# Side-chain swaps in a minibinder against a pentapeptide repeat protein

The target is a pentapeptide repeat-containing protein from Staphylococcus simiae.

Target sequence: MAQKDLSLSVFTNDSYKRLKHHATNFRNSMYDDLEVIKSSFKNCNFNEGVFKNIKQVTQNKFSSCDCDDTIFDNVTFDNNMFKHINFQNTTFDDCTMTDDTLTKVNFNGTVIRHLNITNVTFKNVLFNNVDITNTLFDNVTFKNCTFSNVTINQSILSDKLVKALTKQGVLITNTANQ

Starting minibinder: MDNYFYFNAEDSIHVLAIEGKKLKLVEKIPKKELSHEEKVAYIKQQFDQVIYGGLIEMYEDYAKKVKKEEQ

Modelled complex:
């Protein structure tokens, strides 16, 4: 089946519900002021995209997607499932994640600046060359995750989480207890 | 006036200038030569130019899809 080509698209001021995309090419697309709800994206390419002011990314399933060199700026994620996602060289600025599950995700080269994470489980996730600042970790679980060259600075973590991540080799500085 | 425009390509940031009604490639800056902050700043400028100006029909459909994938 031929791959659907939605590359170089601009999506603005809309609410998308119950979308189903398989092997859709979204490369170089721009997303502004959207909601995406109860949708499924499988084998999609989001590389070189920018998501900004996304009011709701809610109850979606993302599987086997690429998000290389993508920016998420002021995006609210709620109750999503991410499985086999490549977040290589991504940026998360001023985002929120609540009740999400991330499994077999790669964060190689990702920078996170001001991300409020609540009730999130990371399972079988690779963190390599990751820089995290000004981020809240509230009820966050890491299961079978790998950490290499990871820093967390100016963030809020429980003492228990600090101890666990430091044991895994994460460099944590200027932190506050939640 | 310094009216440069930017496009996030796979391995580089393309620096573009207006020539008539089109964007002309002035320079490709390899992403390896940029700090994270510089790269993000260029990409955020691209976003604004696309949202408010269409970034001259998104860089003429990204240079006609890179000359039809290098034919």
């Amino acid at each position: 089946m031929a791959q659907k080509d939605l590359s170089l698209s601009v999506f603005t001021n809309d609410s998308y519900k119950r979308l189903k995309h398989h092997a859709t090419n979204f490369r170089n697309s721009m997303y502004d002021d959207l909601e995406v709800i109860k949708s499924s994206f499988k084998n999609c390419n989001f590389n070189e995209g920018v998501f900004k002011n996304i009011k709701q990314v809610t109850q979606n399933k993302f599987s086997s997607c690429d998000c290389d060199d993508t920016i998420f700026d002021n995006v609210t994620f709620d109750n999503n499932m991410f499985k086999h996602i490549n977040f290589q060289n991504t940026t998360f600025d001023d985002c929120t994640m609540t009740d999400d599950t991330l499994t077999k995700v790669n964060f190689n080269g990702t920078v996170i600046r001001h991300l409020n994470i609540t009730n999130v489980t990371f399972k079988n996730v690779l963190f390599n060359n990751v820089d995290i600042t000004n981020t809240l970790f509230d009820n966050v679980t890491f299961k079978n995750c790998t950490f290499s060259n990871v820093t967390i600075n100016q963030s809020i973590l429980s003492d228990k989480l600090v101890k666990a991540l430091t044991k895994q080799g994460v460099l944590i500085t200027n932190t506050a207890n939640q | 006036m310094d009216n440069y425009f930017y496009f996030n390509a796979e391995d580089s940031i393309h620096v573009l200038a207006i020539e008539g009604k089109k964007l002309k490639l002035v320079e490709k800056i390899p992403k390896k030569e940029l700090s994270h902050e510089e790269k993000v700043a260029y990409i955020k400028q691209q976003f604004d130019q696309v949202i408010y100006g269409g970034l001259i029909e998104m860089y003429e459909d990204y240079a006609k899809k890179v000359k039809k994938e290098e034919q």

All structures and outcomes here are computed rather than measured, and real binding may differ.

Mutant 1. The first swap, Phe47Lys, is in the binder's first helix, where the phenylalanine rests against target Met30, Tyr31, Asp32, Val50 and Lys52. Relative to the template, meaning the best design so far, it is predicted to be strongly affinity-reducing. No reliable bound arrangement emerges, so the lysine's contacts are unknown. A flexible, charged chain probably cannot replace a broad ring on this partly nonpolar patch. Phe47 stays.

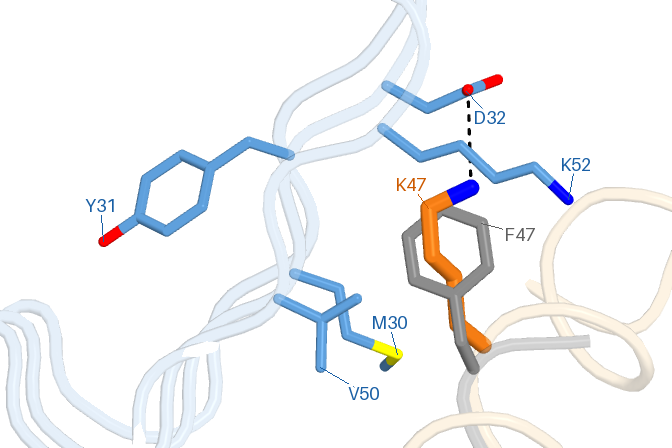
Phe47Lys beside target Met30, Tyr31, Asp32, Val50 and Lys52, with the old side chain gray, the new one orange and target residues blue. Throughout, dashed lines are the polar contacts of just the one model drawn; some don't hold up in repeat predictions, and the text doesn't count them.

Mutant 2. Glu10Leu changes a binder loop residue that forms a salt bridge with target Arg27. The modelled interface is far worse than the template's. Leucine only grazes target Glu48, and a purely hydrocarbon side chain likely sits poorly among these charged groups. The swap is dropped.

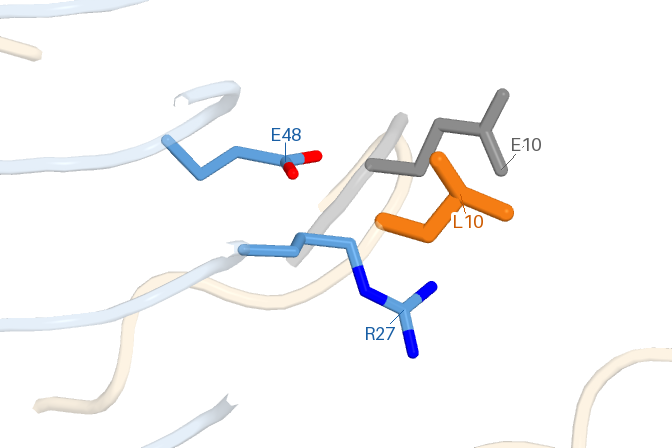
Glu10Leu near target Arg27 and Glu48.

Mutant 3. Glu10Gln alters the same partner of target Arg27, keeping its shape but removing its charge. The model suggests that this leaves affinity higher than before. Glutamine hydrogen-bonds to Arg27, so a polar contact seems sufficient, although the contacts do not explain why it beats a salt bridge. This mutant becomes the template.

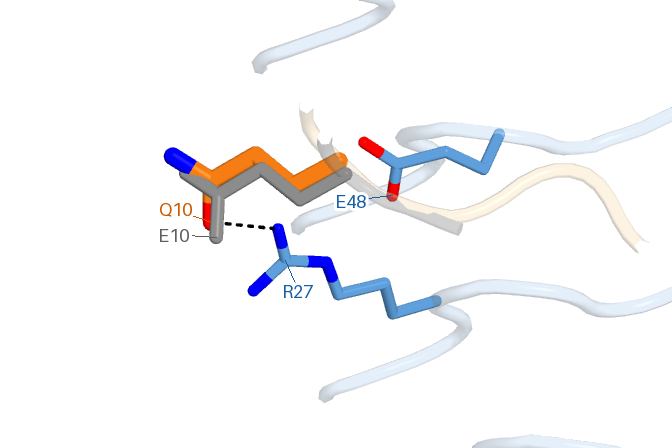
Glu10Gln near target Arg27 and Glu48.

Mutant 4. Lys44Tyr and Ile56Leu come together. In the binder's first helix, Lys44 forms salt bridges with target Asp73 and Asp93; in its second, Ile56 has no lasting target contact. With both swaps, the complex is expected to form more readily. Tyr44 lies against target Ile71 and Asp73 and hydrogen-bonds to the latter, while Leu56 reaches target Val10.

The binder also shifts. Its Ala9 gains a backbone hydrogen bond to target Asn28, its Lys31 pairs with target Glu48, and its Tyr52 bonds to target Asn53, while its Phe7 and Asn8 lose some contacts. Added nonpolar packing may help, but neither swap can be credited alone. Both enter the template.

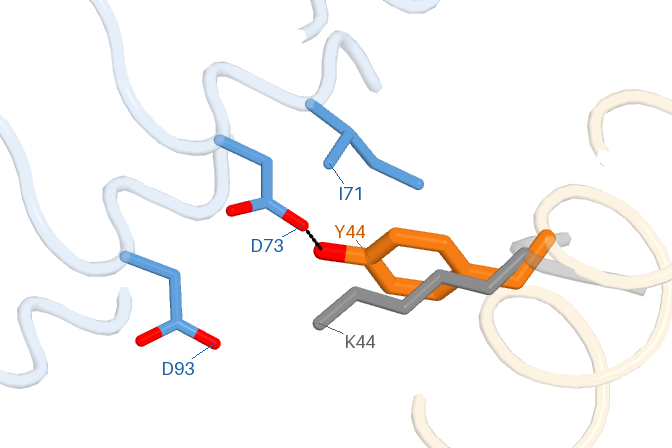
Lys44Tyr beside target Ile71, Asp73 and Asp93.

Mutant 5. His36Arg replaces a residue in the binder's first helix that touches target Asn89 and hydrogen-bonds to target Thr91. This variant is predicted to be affinity-enhancing. Arginine keeps both contacts, packs against target Val111, and hydrogen-bonds to the backbone of target Thr90 and Gly109. Binder Asn8 also gains a bond to the backbone of target Glu48. Arginine's length and multiple hydrogen-bond donors probably suit the exposed carbonyls of the target's loops. Arg36 is carried forward.

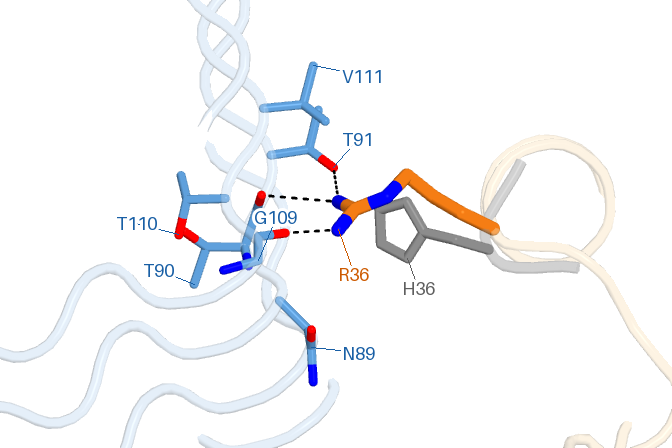
His36Arg among target Asn89, Thr90, Thr91, Gly109 and Val111.

Mutant 6. Ala17Leu falls in the binder's second strand, where alanine makes no persistent contact with the target. The prediction is roughly affinity-neutral. Leucine makes none either, which probably explains why the extra bulk matters little. The template is unchanged.

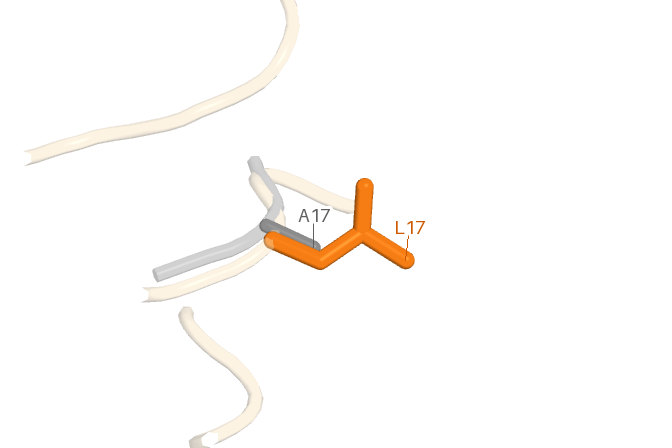
Ala17Leu, with no target residue near enough to be drawn.

Mutant 7. Gln10Lys returns to the binder loop, where glutamine now packs against target Arg27. The computed interface is about as good as the template's. Lysine also lies against Arg27 despite their like charges, perhaps because its flexible tip can turn toward water. Charge pairing again seems unnecessary here. Gln10 stays.

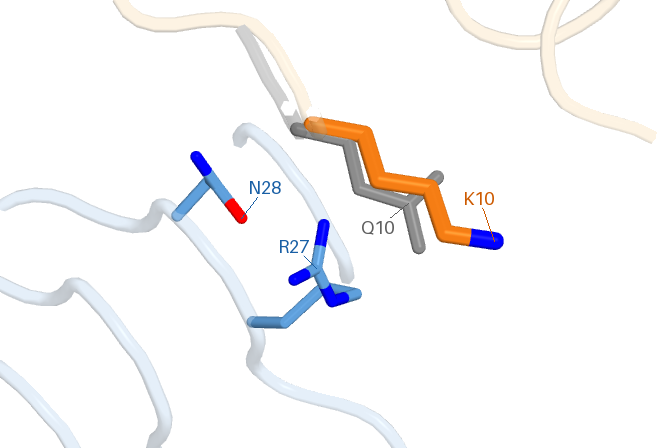
Gln10Lys near target Arg27 and Asn28.

Mutant 8. Ile51Leu changes a residue in the binder's first helix that leans on target Asp32. The model puts affinity about where it was. Leucine touches target Val10, Thr12 and Met30 as well as Asp32. Binder Phe47 picks up target Tyr31, and binder Tyr52 hydrogen-bonds to Asp32. These extra contacts bring no clear gain, suggesting that either isomer fills the space adequately. Ile51 is retained.

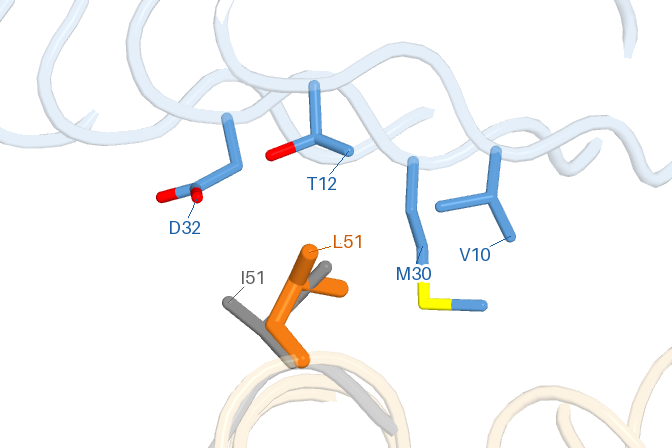
Ile51Leu beside target Val10, Thr12, Met30 and Asp32.

Mutant 9. Ala9Leu is paired with Ile51Pro. The binder's loop residue Ala9 makes a backbone hydrogen bond to target Asn28, and its Ile51 touches target Asp32. The complex is expected to form far less readily. Leu9 keeps the backbone bond and adds target Leu8, but Pro51 only brushes target Val10, Thr12 and Met30. Binder Tyr44 loses target Ile71, although binder Gln10 and Phe47 gain contacts. Proline lacks a backbone NH and may distort the helix, but Leu9 could share the blame. Neither is kept.

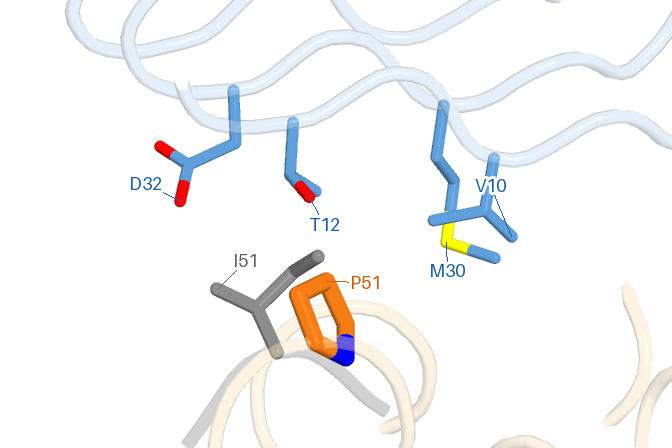
Ile51Pro beside target Val10, Thr12, Met30 and Asp32.

Mutant 10. Ile43Met alters a residue in the binder's first helix that sits on target Val50 and Ile71. This is predicted to be an affinity-enhancing change. Methionine holds both contacts and extends to target Glu48. Binder Asn8 moves its hydrogen bond from the backbone of Glu48 to its side chain, binder Phe47 gains target Tyr31, and binder Val50 loses target Val10. A longer, unbranched chain plausibly fits this surface better. Met43 joins the template.

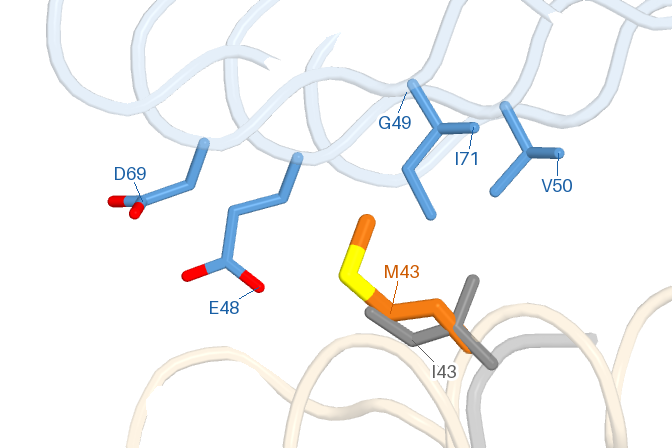
Ile43Met beside target Glu48, Val50 and Ile71.

Mutant 11. Arg36Lys and Met43Lys both change the binder's first helix. Arg36 bonds to target Thr91 and the backbone of Asn89, Thr90 and Gly109, and packs against Asn89 and Val111; Met43 covers target Glu48, Val50 and Ile71. The pair is predicted to be about affinity-neutral.

Lys36 retains only the Asn89 packing and the Gly109 bond. Lys43 still covers Val50 and Ile71, forms a salt bridge with Glu48 and bonds to the backbone of target Asp69, while binder Lys39 loses its salt bridge to Asp69. Gains and losses may cancel, but the separate effects are unknown. The template stands.

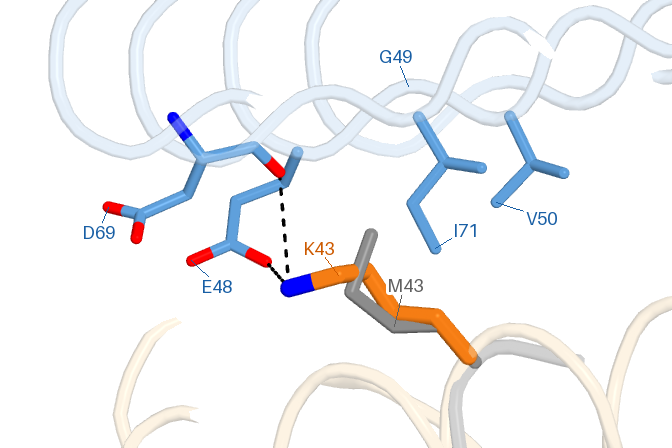
Met43Lys beside target Glu48, Val50, Asp69 and Ile71.

Mutant 12. Lys67Glu reverses a charge in the binder's second helix, where lysine packs against target Asp5, forms a salt bridge with it and bonds to its backbone. The modelled interface is worse than the template's. Glutamate touches only target Leu8. It cannot donate those hydrogen bonds and is probably repelled by Asp5. Lys67 stays.

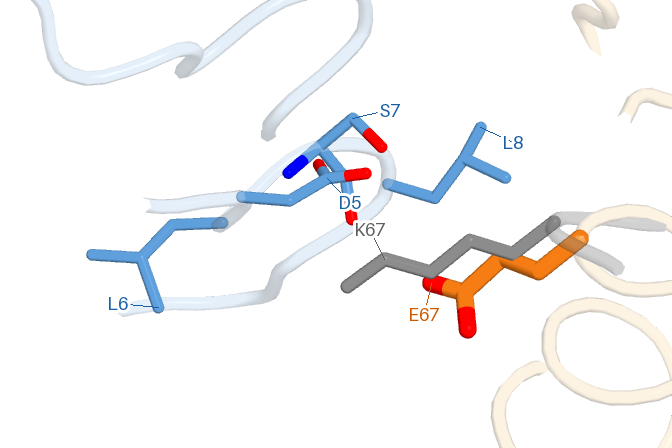
Lys67Glu near target Asp5, Ser7 and Leu8.

Mutant 13. Asn8His accompanies Glu70Gln. In the binder's first strand, Asn8 hydrogen-bonds to target Glu48 and makes a backbone bond with target Asn28; in its second helix, Glu70 pairs with target Arg27. The model suggests lower affinity than before. His8 makes only glancing contact with target Leu8 and Asn28, and Gln70 has no lasting partner. Either loss of polar contacts could be responsible, and both swaps are discarded.

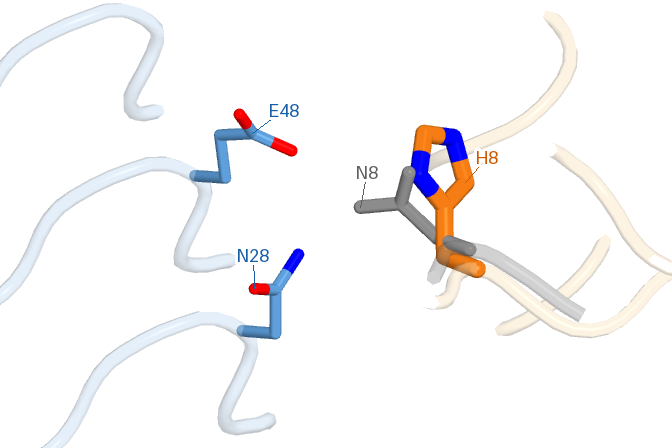
Asn8His near target Asn28 and Glu48.

Mutant 14. Gln10Tyr puts a ring where the binder's glutamine rests against target Arg27. The complex is expected to form about as readily. Tyrosine packs against target Leu8 and Arg27 and hydrogen-bonds to target Ser7, but the links from binder Asn8 to target Glu48 and binder Glu70 to Arg27 disappear. These changes may offset each other. Like glutamine and lysine, tyrosine has a polar tip that leucine lacks. Gln10 remains.

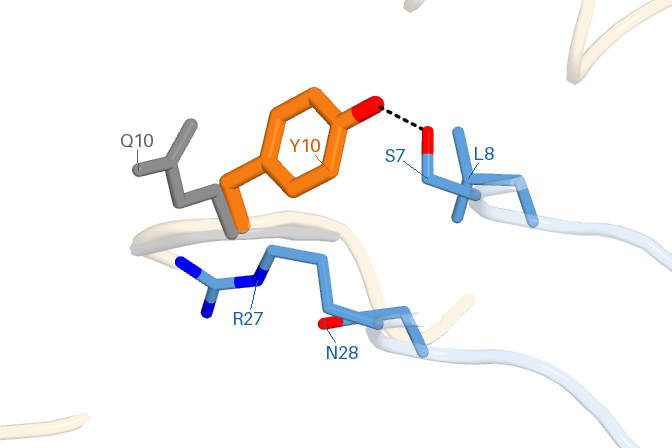
Gln10Tyr beside target Ser7, Leu8 and Arg27.

Mutant 15. Lys67Gln removes the binder charge that pairs with target Asp5. The variant is predicted to be roughly affinity-neutral. Glutamine packs against Asp5 and hydrogen-bonds to it and to both the side chain and backbone of target Ser7. Taken with the glutamate result, this suggests that donating hydrogen bonds matters more here than carrying a positive charge. The template keeps lysine.

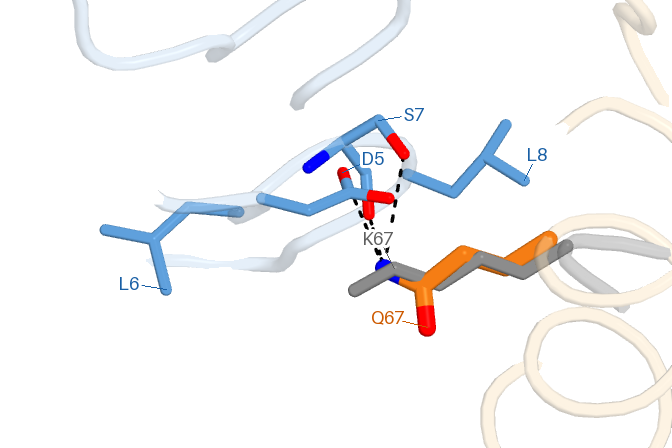
Lys67Gln near target Asp5, Ser7 and Leu8.

Mutant 16. Val40Leu enlarges a residue in the binder's first helix that contacts target Ile71. The predicted effect is about affinity-neutral. Leucine meets the same partner, and binder Val50 regains target Val10. Valine apparently covers this spot well enough, and it stays.

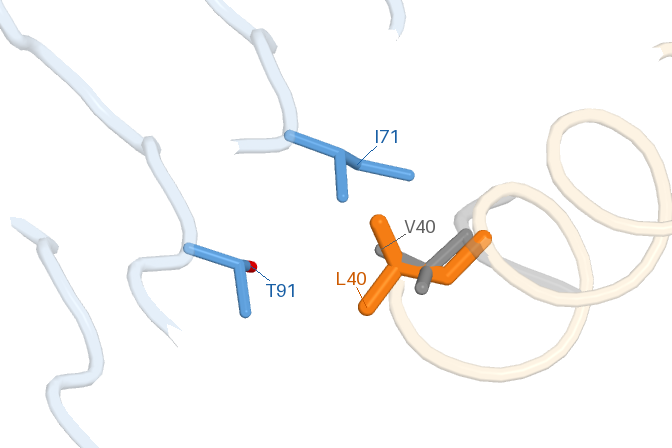
Val40Leu beside target Ile71 and Thr91.

The best design overall is mutant 10, which carries Glu10Gln, His36Arg, Ile43Met, Lys44Tyr and Ile56Leu. It is predicted to bind far better than the starting design, and its interface is modelled with confidence.

Final minibinder: MDNYFYFNAQDSIHVLAIEGKKLKLVEKIPKKELSREEKVAYMYQQFDQVIYGGLLEMYEDYAKKVKKEEQ

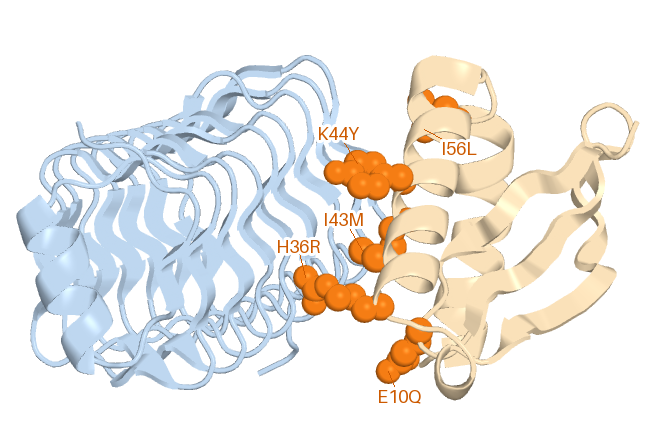
The whole final complex, with the target pale blue, the binder pale orange and side chains that differ from the start as orange spheres.

The predictions favor a binder whose first helix covers the target's strands with large, mostly nonpolar side chains. Binder Phe47 spans target Met30 to Asp32, Val50 and Lys52, while binder Met43 reaches across target Glu48, Val50 and Ile71. Valine or leucine suffices at binder position 40, and isoleucine or leucine at 51. Binder Tyr44, over target Ile71 and Asp73, and Leu56, on target Val10, are favored as a pair.

Along the target's loops, the predictions favor hydrogen bonding: arginine at binder position 36 for the backbone around target Thr90 and Gly109, a donor at 67 for target Asp5, and a polar-tipped residue such as glutamine at 10 for target Arg27. They argue against lysine at 47, leucine at 10 and glutamate at 67, and against combining Ala9Leu with Ile51Pro or Asn8His with Glu70Gln.